# Side-chain replacements in an antibody against an XRE family regulator

The target is an XRE family transcriptional regulator from Bacillales, or possibly one domain of it: MRKIRNNLKSLLESKGWEQKKLSEVTGIREATISDMCRNINKMYSRQVLEKIADALEIDDINKIIEIENG

The starting binder is an antibody Fv: VH: EVQLVESGGGLVQPGGSLRLSCAASGFTFGSAIMHWVRQAPGKGLEWVASIWPESGSTSYADSVKGRFTISADTSKNTAYLQMNSLRAEDTAVYYCARIDRDGSSLYGYPYAFDYWGQGTLVTVSS VL: DIQMTQSPSSLSASVGDRVTITCRASQSILKYLAWYQQKPGKAPKLLIYSATNLQSGVPSRFSGSRSGTDFTLTISSLQPEDFATYYCQQLYPYPYTFGQGTKVEIK

Folding the sequences together gives this model.
Amino acid sequence: MRKIRNNLKSLLESKGWEQKKLSEVTGIREATISDMCRNINKMYSRQVLEKIADALEIDDINKIIEIENG
Amino acid sequence: EVQLVESGGGLVQPGGSLRLSCAASGFTFGSAIMHWVRQAPGKGLEWVASIWPESGSTSYADSVKGRFTISADTSKNTAYLQMNSLRAEDTAVYYCARIDRDGSSLYGYPYAFDYWGQGTLVTVSS
Amino acid sequence: DIQMTQSPSSLSASVGDRVTITCRASQSILKYLAWYQQKPGKAPKLLIYSATNLQSGVPSRFSGSRSGTDFTLTISSLQPEDFATYYCQQLYPYPYTFGQGTKVEIK
């Protein structure tokens, strides 16, 4: 079965950003960012994904979320 | 109208202490990130410290770590800079500035110091 | 810490000239660069945020551009009120470092 996972924790680590920095820049609630980094969200809003992509200058959605099946 | 008003500057001897205040009005203080920036006479700008009042999160320049403490009182819409163990090289005009994080705008907002106070002079001299 | 190397340190120009000031970051800062104008005895004023965005109320003769870690402030036609010192600042990681400034003087 294919599953969706997000790479936000590793993205922030590669940028040297703490979760609070992303919250400062995007206005996304810290709790939402924390839940994403723990991969426990059941849903991702388009706006949240767009704000993250813009803040981190990501043009490839697969760097933020991807399908995992092996 | 956004206003930031610094106060508390003055003449102090090396090793002394001084507390600066930045009184804010015209915006939601708790949602902003407050900053102190200093400028020595005839010199450039140096970032000193930042606080996000809602979380209490702080950051400091290495030149002031352990000597300066930034804080905020959201009930008074005021940020503070407690300066201890002052040195001659701390002599500067101290500005407060903000980054507004009003997340209501879908068109983005400046992640930059969009409003600055007038500055308050701190002179450290024997 | 990220070093911001601003050039030139000063320049002389005439009204109507095109003026270009550059800032180089020692590491990637993405778009997190601001430009400020400061006149003697006054606080800095924000001109450009996120490398290329014009702040509200700033004349359109000011523009910002980016190429990798090189950032440029351009004044397309210098006006008398534009004689000032200009600073860049990175806001990517703390500490939020400034360039050393560029003084624009009347020729």

Residues are numbered sequentially along each chain. Binder residues carry a VH or VL label, and unlabelled residues belong to the target. All structures and binding effects here are computed, with no experimental measurements behind them.

The site is mostly helical. In the starting model, VH sits over K20, S23, E24, V25 and E30. VL covers K15, W17 and the stretch from D54 to E57, and both chains reach K21 and E24.

## VH S55N/D100N/S104R

The variant VH S55N/D100N/S104R is predicted to improve binding over the starting design. In CDR-H2, VH S55 only grazes E30, whereas the longer asparagine hydrogen-bonds to it. The two CDR-H3 positions make no steady target contact before or after. The new bond is a plausible contributor, though the replacements are not tested separately. All three carry forward.

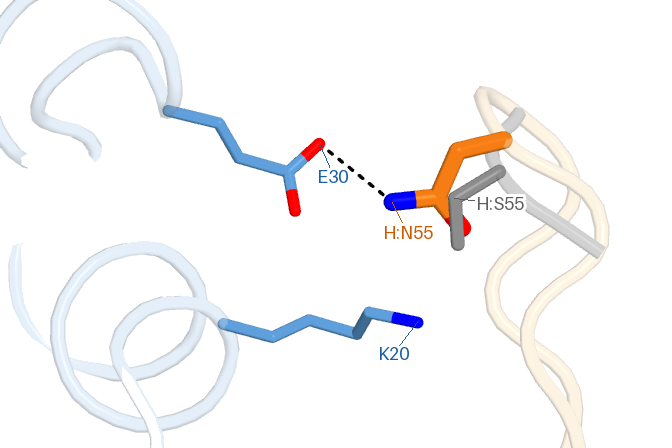
VH S55N near target K20 and E30, with the old side chain gray, the new one orange and target residues blue. In every panel, a dashed line is a polar contact in that particular model; the description keeps to bonds found in a majority of the models.

## VH G103L and VL Y92D

Adding VH G103L and VL Y92D is expected to enhance affinity. The leucine rests against G27, where glycine had no steady contact. In CDR-L3, aspartate gives up tyrosine's packing against W17 and its bond to the K15 backbone, but hydrogen-bonds to W17.

Nearby, VH Y109 gains bonds to the E24 and V25 backbone, while the bonds from VH Y111 to K21 and VL Y94 to E24 disappear. Credit cannot be divided between the replacements, and both are kept.

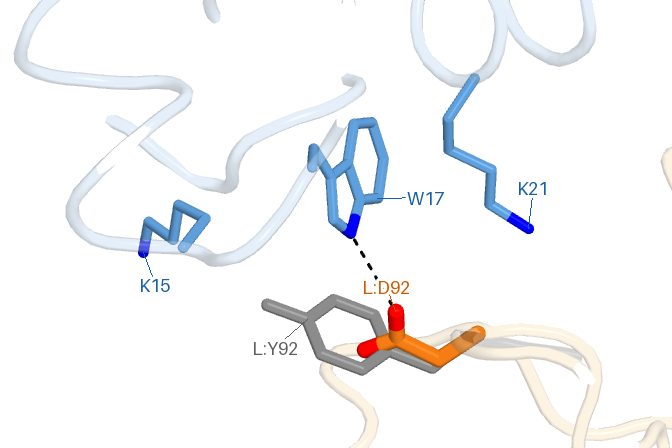
VL Y92D with target K15, W17 and K21.

## VH R101Y and VL Y32F

VH R101Y with VL Y32F is predicted to bind far more weakly than the best design so far. The variant cannot be placed reliably on the target, so only the old contacts offer clues. VH R101 donates hydrogen bonds to the S23 and E24 backbone. VL Y32 lies against W17, V25 and A55 and bonds to the A55 backbone, using a hydroxyl that phenylalanine lacks. Either change could be responsible, and neither is retained.

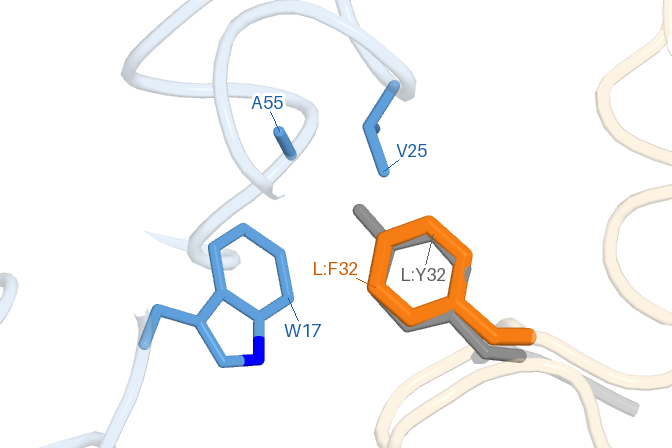
VL Y32F beside target W17, V25 and A55.

## VH S57G/Y109V and VL L91V

The combination of VH S57G/Y109V and VL L91V is predicted to be very harmful, and its binding position is uncertain. Glycine removes the hydroxyl through which VH S57 bonds to K20. Valine is probably too short to replace VH Y109, which lies along V25, T26 and G27 and bonds to the backbone of E24, V25 and G27. VL L91 contacts K21 through its backbone, so that replacement is harder to interpret. The set is dropped.

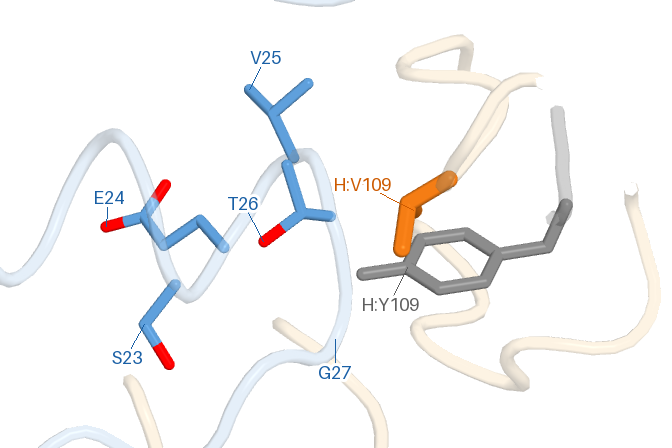
VH Y109V laid onto the earlier design's pose, with target residues S23 to G27.

## VH R101G

On its own, VH R101G is expected to reduce affinity. Glycine loses the arginine's packing against E24 and its bonds to the S23 and E24 backbone. VH R104 now touches G27, but VH L103 and VH Y109 each lose a contact there, and VH W52 leaves E30. The arginine stays; it appears both to grip the helix and to help position its neighbours.

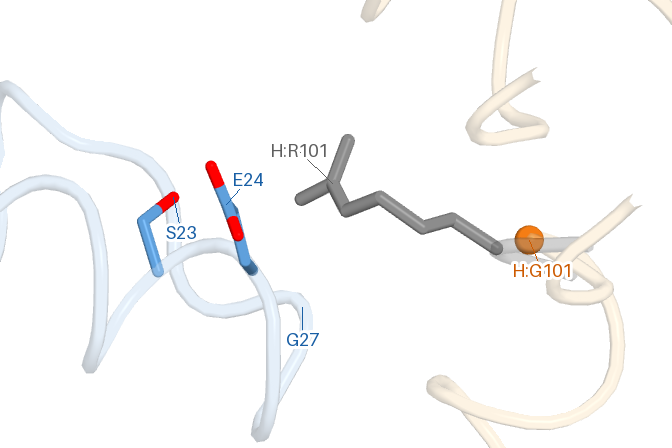
VH R101G with target S23, E24 and G27.

## VH N55R/R101Y

With VH N55R/R101Y, the modelled interface deteriorates sharply. VH R55 forms a salt bridge with E30, a reasonable pairing of charges. However, VH Y101 lies against G27 instead of bonding to S23 and E24, and VH Y109 loses its hold on E24 and V25. Those lost backbone bonds may outweigh the salt bridge. The pair is discarded.

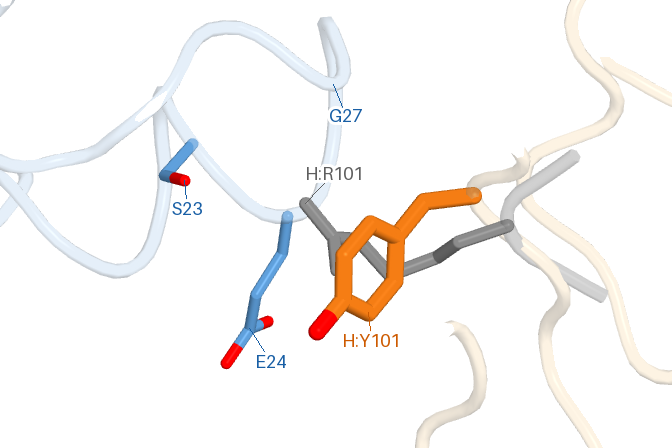
VH R101Y near target S23, E24 and G27.

## VH I33Q/Y109L and VL L30E

Combining VH I33Q/Y109L with VL L30E is predicted to impair binding severely, leaving no dependable model of the complex. VH I33 normally sits against E24, and VL L30 against E57, where a glutamate could be repelled. Leucine at VH 109 has no hydroxyl to offer the target backbone. Any of these might matter, and none carries forward.

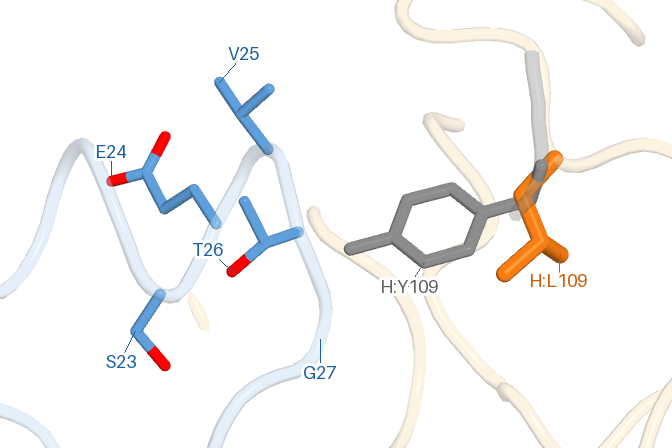
VH Y109L overlaid on the earlier design's pose, alongside target residues S23 to G27.

## VH N55S and VL Y32F

VH N55S plus VL Y32F is expected to reduce affinity greatly, with no clear placement on the target. Serine returns VH 55 to the residue that only brushed E30, and phenylalanine removes the hydroxyl directed at A55. Because the starting design has a defined interface with that serine, suspicion falls more on VL Y32F, although it is never tried alone. Both are set aside.

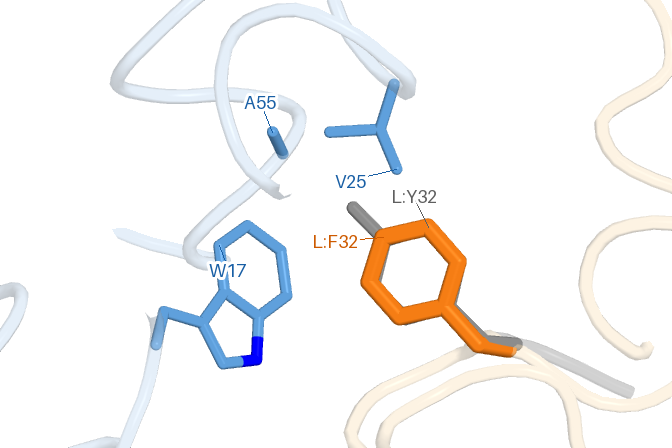
VL Y32F and target W17, V25 and A55.

## VH Y111M

The single replacement VH Y111M is predicted to bind much more weakly. Methionine still nestles against E24 and V25 but loses tyrosine's hydrogen bond to E24. VL Y96 picks up a bond to that glutamate, while VH R101 loses contact with it and VH Y109 loses its V25 backbone bond. Hydrophobic packing alone seems insufficient here, so the tyrosine remains.

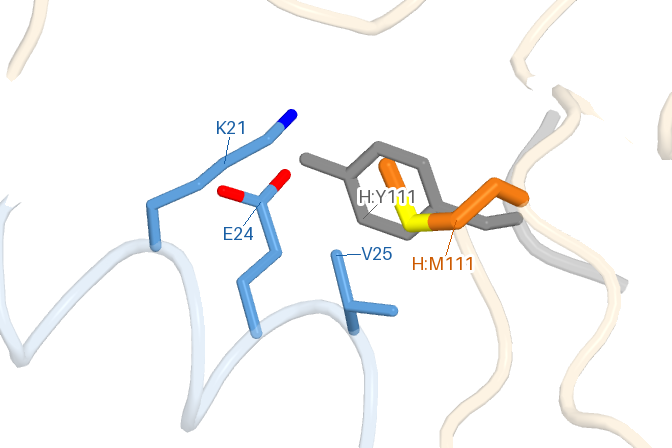
VH Y111M among target K21, E24 and V25.

## VH I33R/N55Y

VH I33R/N55Y is predicted to be strongly harmful, and the model settles on no trustworthy arrangement. Arginine might seem a natural partner for E24, but it could crowd the space that VH I33 fills in CDR-H1. Tyrosine is likewise much bulkier than the asparagine bonded to E30. The cause remains unresolved, and neither is adopted.

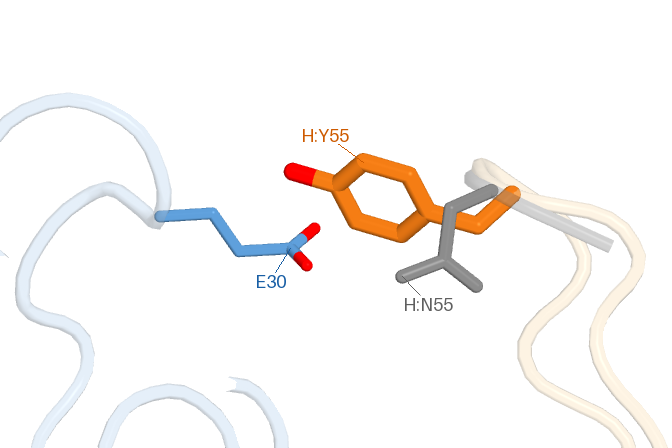
VH N55Y placed on the earlier design's pose, with target E30.

## VH Y109K

VH Y109K is predicted to impair binding. Lysine makes no steady contact, giving up all of tyrosine's packing and backbone bonds from E24 to G27. As with valine and leucine, the likely shortcoming is the absence of a broad ring carrying a hydrogen-bond donor. Tyrosine is retained.

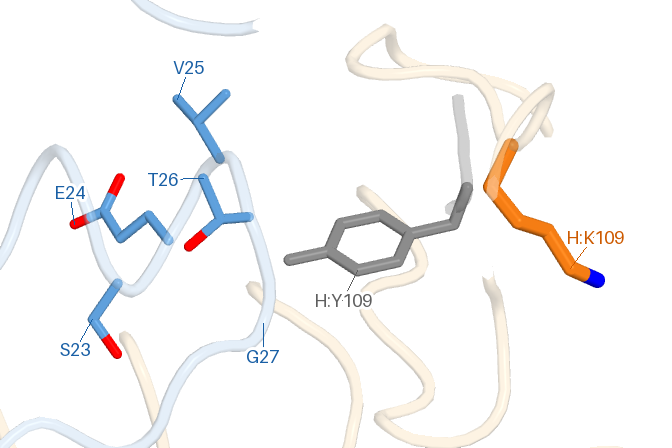
VH Y109K with target residues S23 to G27.

## VL P93D

With VL P93D, the modelled interface improves. Proline has no steady target contact, and aspartate only skims K21. The gains appear nearby: VL D92 adds a salt bridge to K15 and a backbone bond to W17, and VL L30 meets K15. Removing proline may let CDR-L3 settle differently, and the extra negative charge may suit the local lysines. This becomes the best design so far.

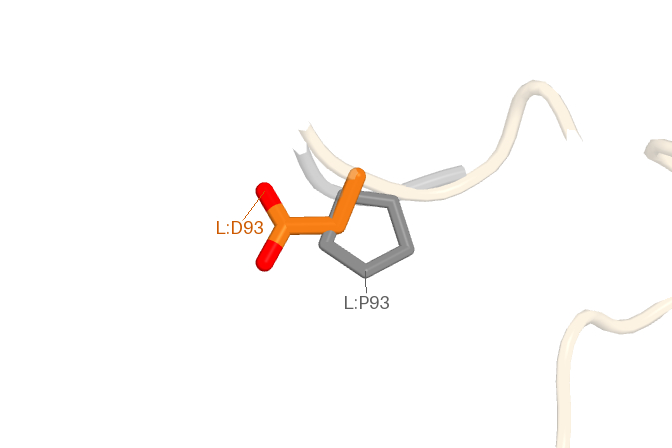
VL P93D, with no target residue close enough to be drawn.

## VL L91W

Introducing VL L91W is expected to reduce affinity substantially. Its backbone bond to K21 survives, but across the interface VH N55 loses E30 and VH R101 loses its bonds to S23 and E24. The large ring may disturb how the two chains sit on the target. Leucine stays.

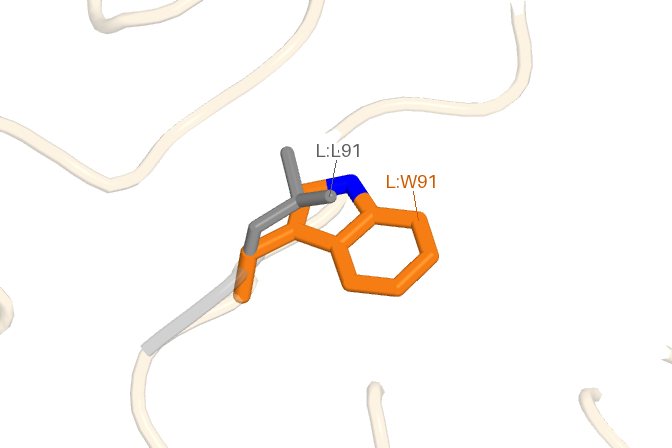
VL L91W, with no target residue near enough to show.

## VH L106Y and VL D92Y

VH L106Y together with VL D92Y is predicted to bind more tightly. VH L106 only brushes Q47 and K51, whereas tyrosine lies against Q47 and bonds to it through its own backbone.

The restored VL Y92 trades the K15 salt bridge and the side-chain bond to W17 for packing against W17 and a bond to the K15 backbone. VL L30 loses its K15 contact. Both replacements carry forward, although this pairing cannot establish whether tyrosine or aspartate better suits VL 92.

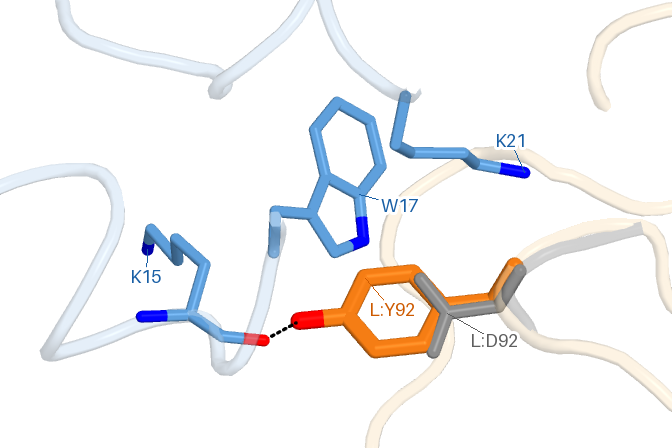
VL D92Y beside target K15, W17 and K21.

## VH N55G and VL Y32N/Y92R

VH N55G with VL Y32N/Y92R is predicted to impair binding greatly, and no reliable complex emerges. The variant removes the amide that bonds to E30 and both rings that flank W17. It also puts a positive charge near K15 and K21. These possible costs cannot be separated, and all three replacements are dropped.

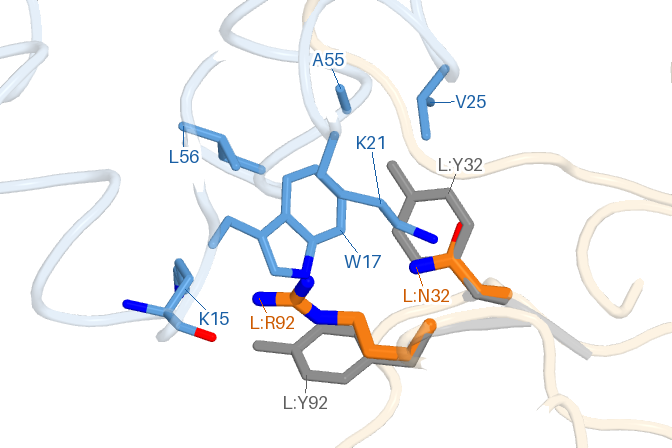
VL Y92R and VL Y32N laid onto the earlier design's pose, with target K15, W17, K21, V25, A55 and L56.

## VH S105L and VL Y94R

For VH S105L with VL Y94R, the modelled interface deteriorates drastically and the binder's position becomes uncertain. VH S105 makes only glancing contact with Q47 and K51, while VL Y94 hydrogen-bonds to E24 in the best design so far. Arginine could in principle pair with E24, so the old contacts do not readily explain the result. Neither replacement is kept.

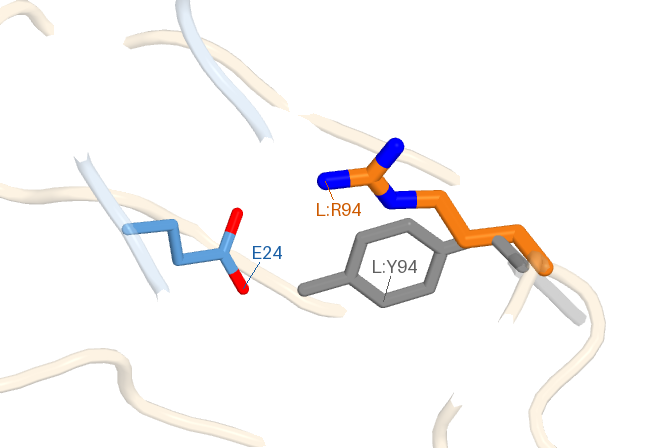
VL Y94R superimposed on the earlier design's pose, with target E24.

## VH Y106R and VL L91Y

Pairing VH Y106R with VL L91Y is predicted to weaken binding considerably. The arginine loses the Q47 contacts and finds no steady alternative. VL Y91 keeps the backbone bond to K21, but VH Y109 lets go of E24 and V25. This echoes the indirect losses with tryptophan at VL 91, though either replacement could contribute. Both are discarded.

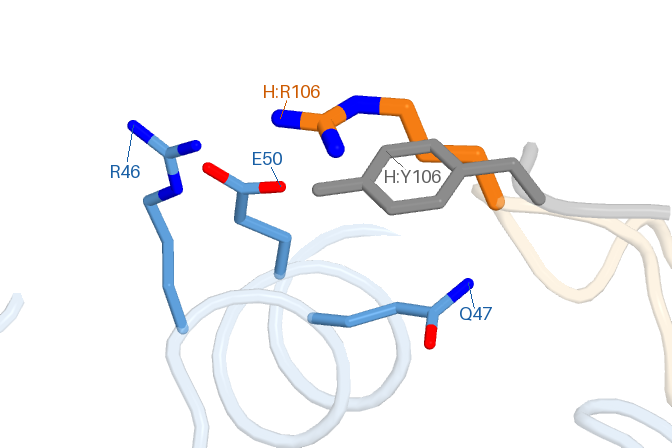
VH Y106R near target R46, Q47 and E50.

## The resulting design

The best design overall carries VH S55N/D100N/G103L/S104R/L106Y and VL P93D, with VL 92 back at its original tyrosine. It is predicted to bind far more tightly than the start, and its interface is modelled with confidence.

Final sequence: VH: EVQLVESGGGLVQPGGSLRLSCAASGFTFGSAIMHWVRQAPGKGLEWVASIWPENGSTSYADSVKGRFTISADTSKNTAYLQMNSLRAEDTAVYYCARINRDLRSYYGYPYAFDYWGQGTLVTVSS VL: DIQMTQSPSSLSASVGDRVTITCRASQSILKYLAWYQQKPGKAPKLLIYSATNLQSGVPSRFSGSRSGTDFTLTISSLQPEDFATYYCQQLYDYPYTFGQGTKVEIK

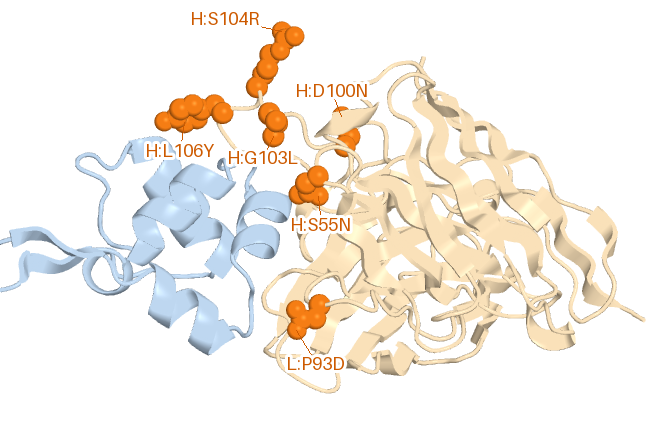
The whole final complex, with the target pale blue, the binder pale orange and side chains that differ from the start as orange spheres.

## What this target wants from a binder

The predictions favor a CDR-H3 that grips the backbone from S23 to G27 and the side chain of E24. Single replacements support arginine at VH 101 and tyrosines at VH 109 and VH 111, each combining packing with hydrogen bonding. Grouped replacements more tentatively favor asparagine at VH 55 for E30, leucine at VH 103 for G27 and tyrosine at VH 106 for Q47.

On the VL side, the models favor aspartate over proline at VL 93, and appear to prefer tyrosine at VL 32, between W17 and A55. Either tyrosine or aspartate at VL 92 can engage K15 and W17. VL K31 and VL R66 supply salt bridges to D54 and E57, though neither is varied.

The predictions argue against large aromatic rings at VL 91 and against stripping hydrogen-bonding groups from the central contacts. They also give little support to adding arginine simply because a glutamate is nearby: every variant that does so fares poorly, albeit with other replacements present.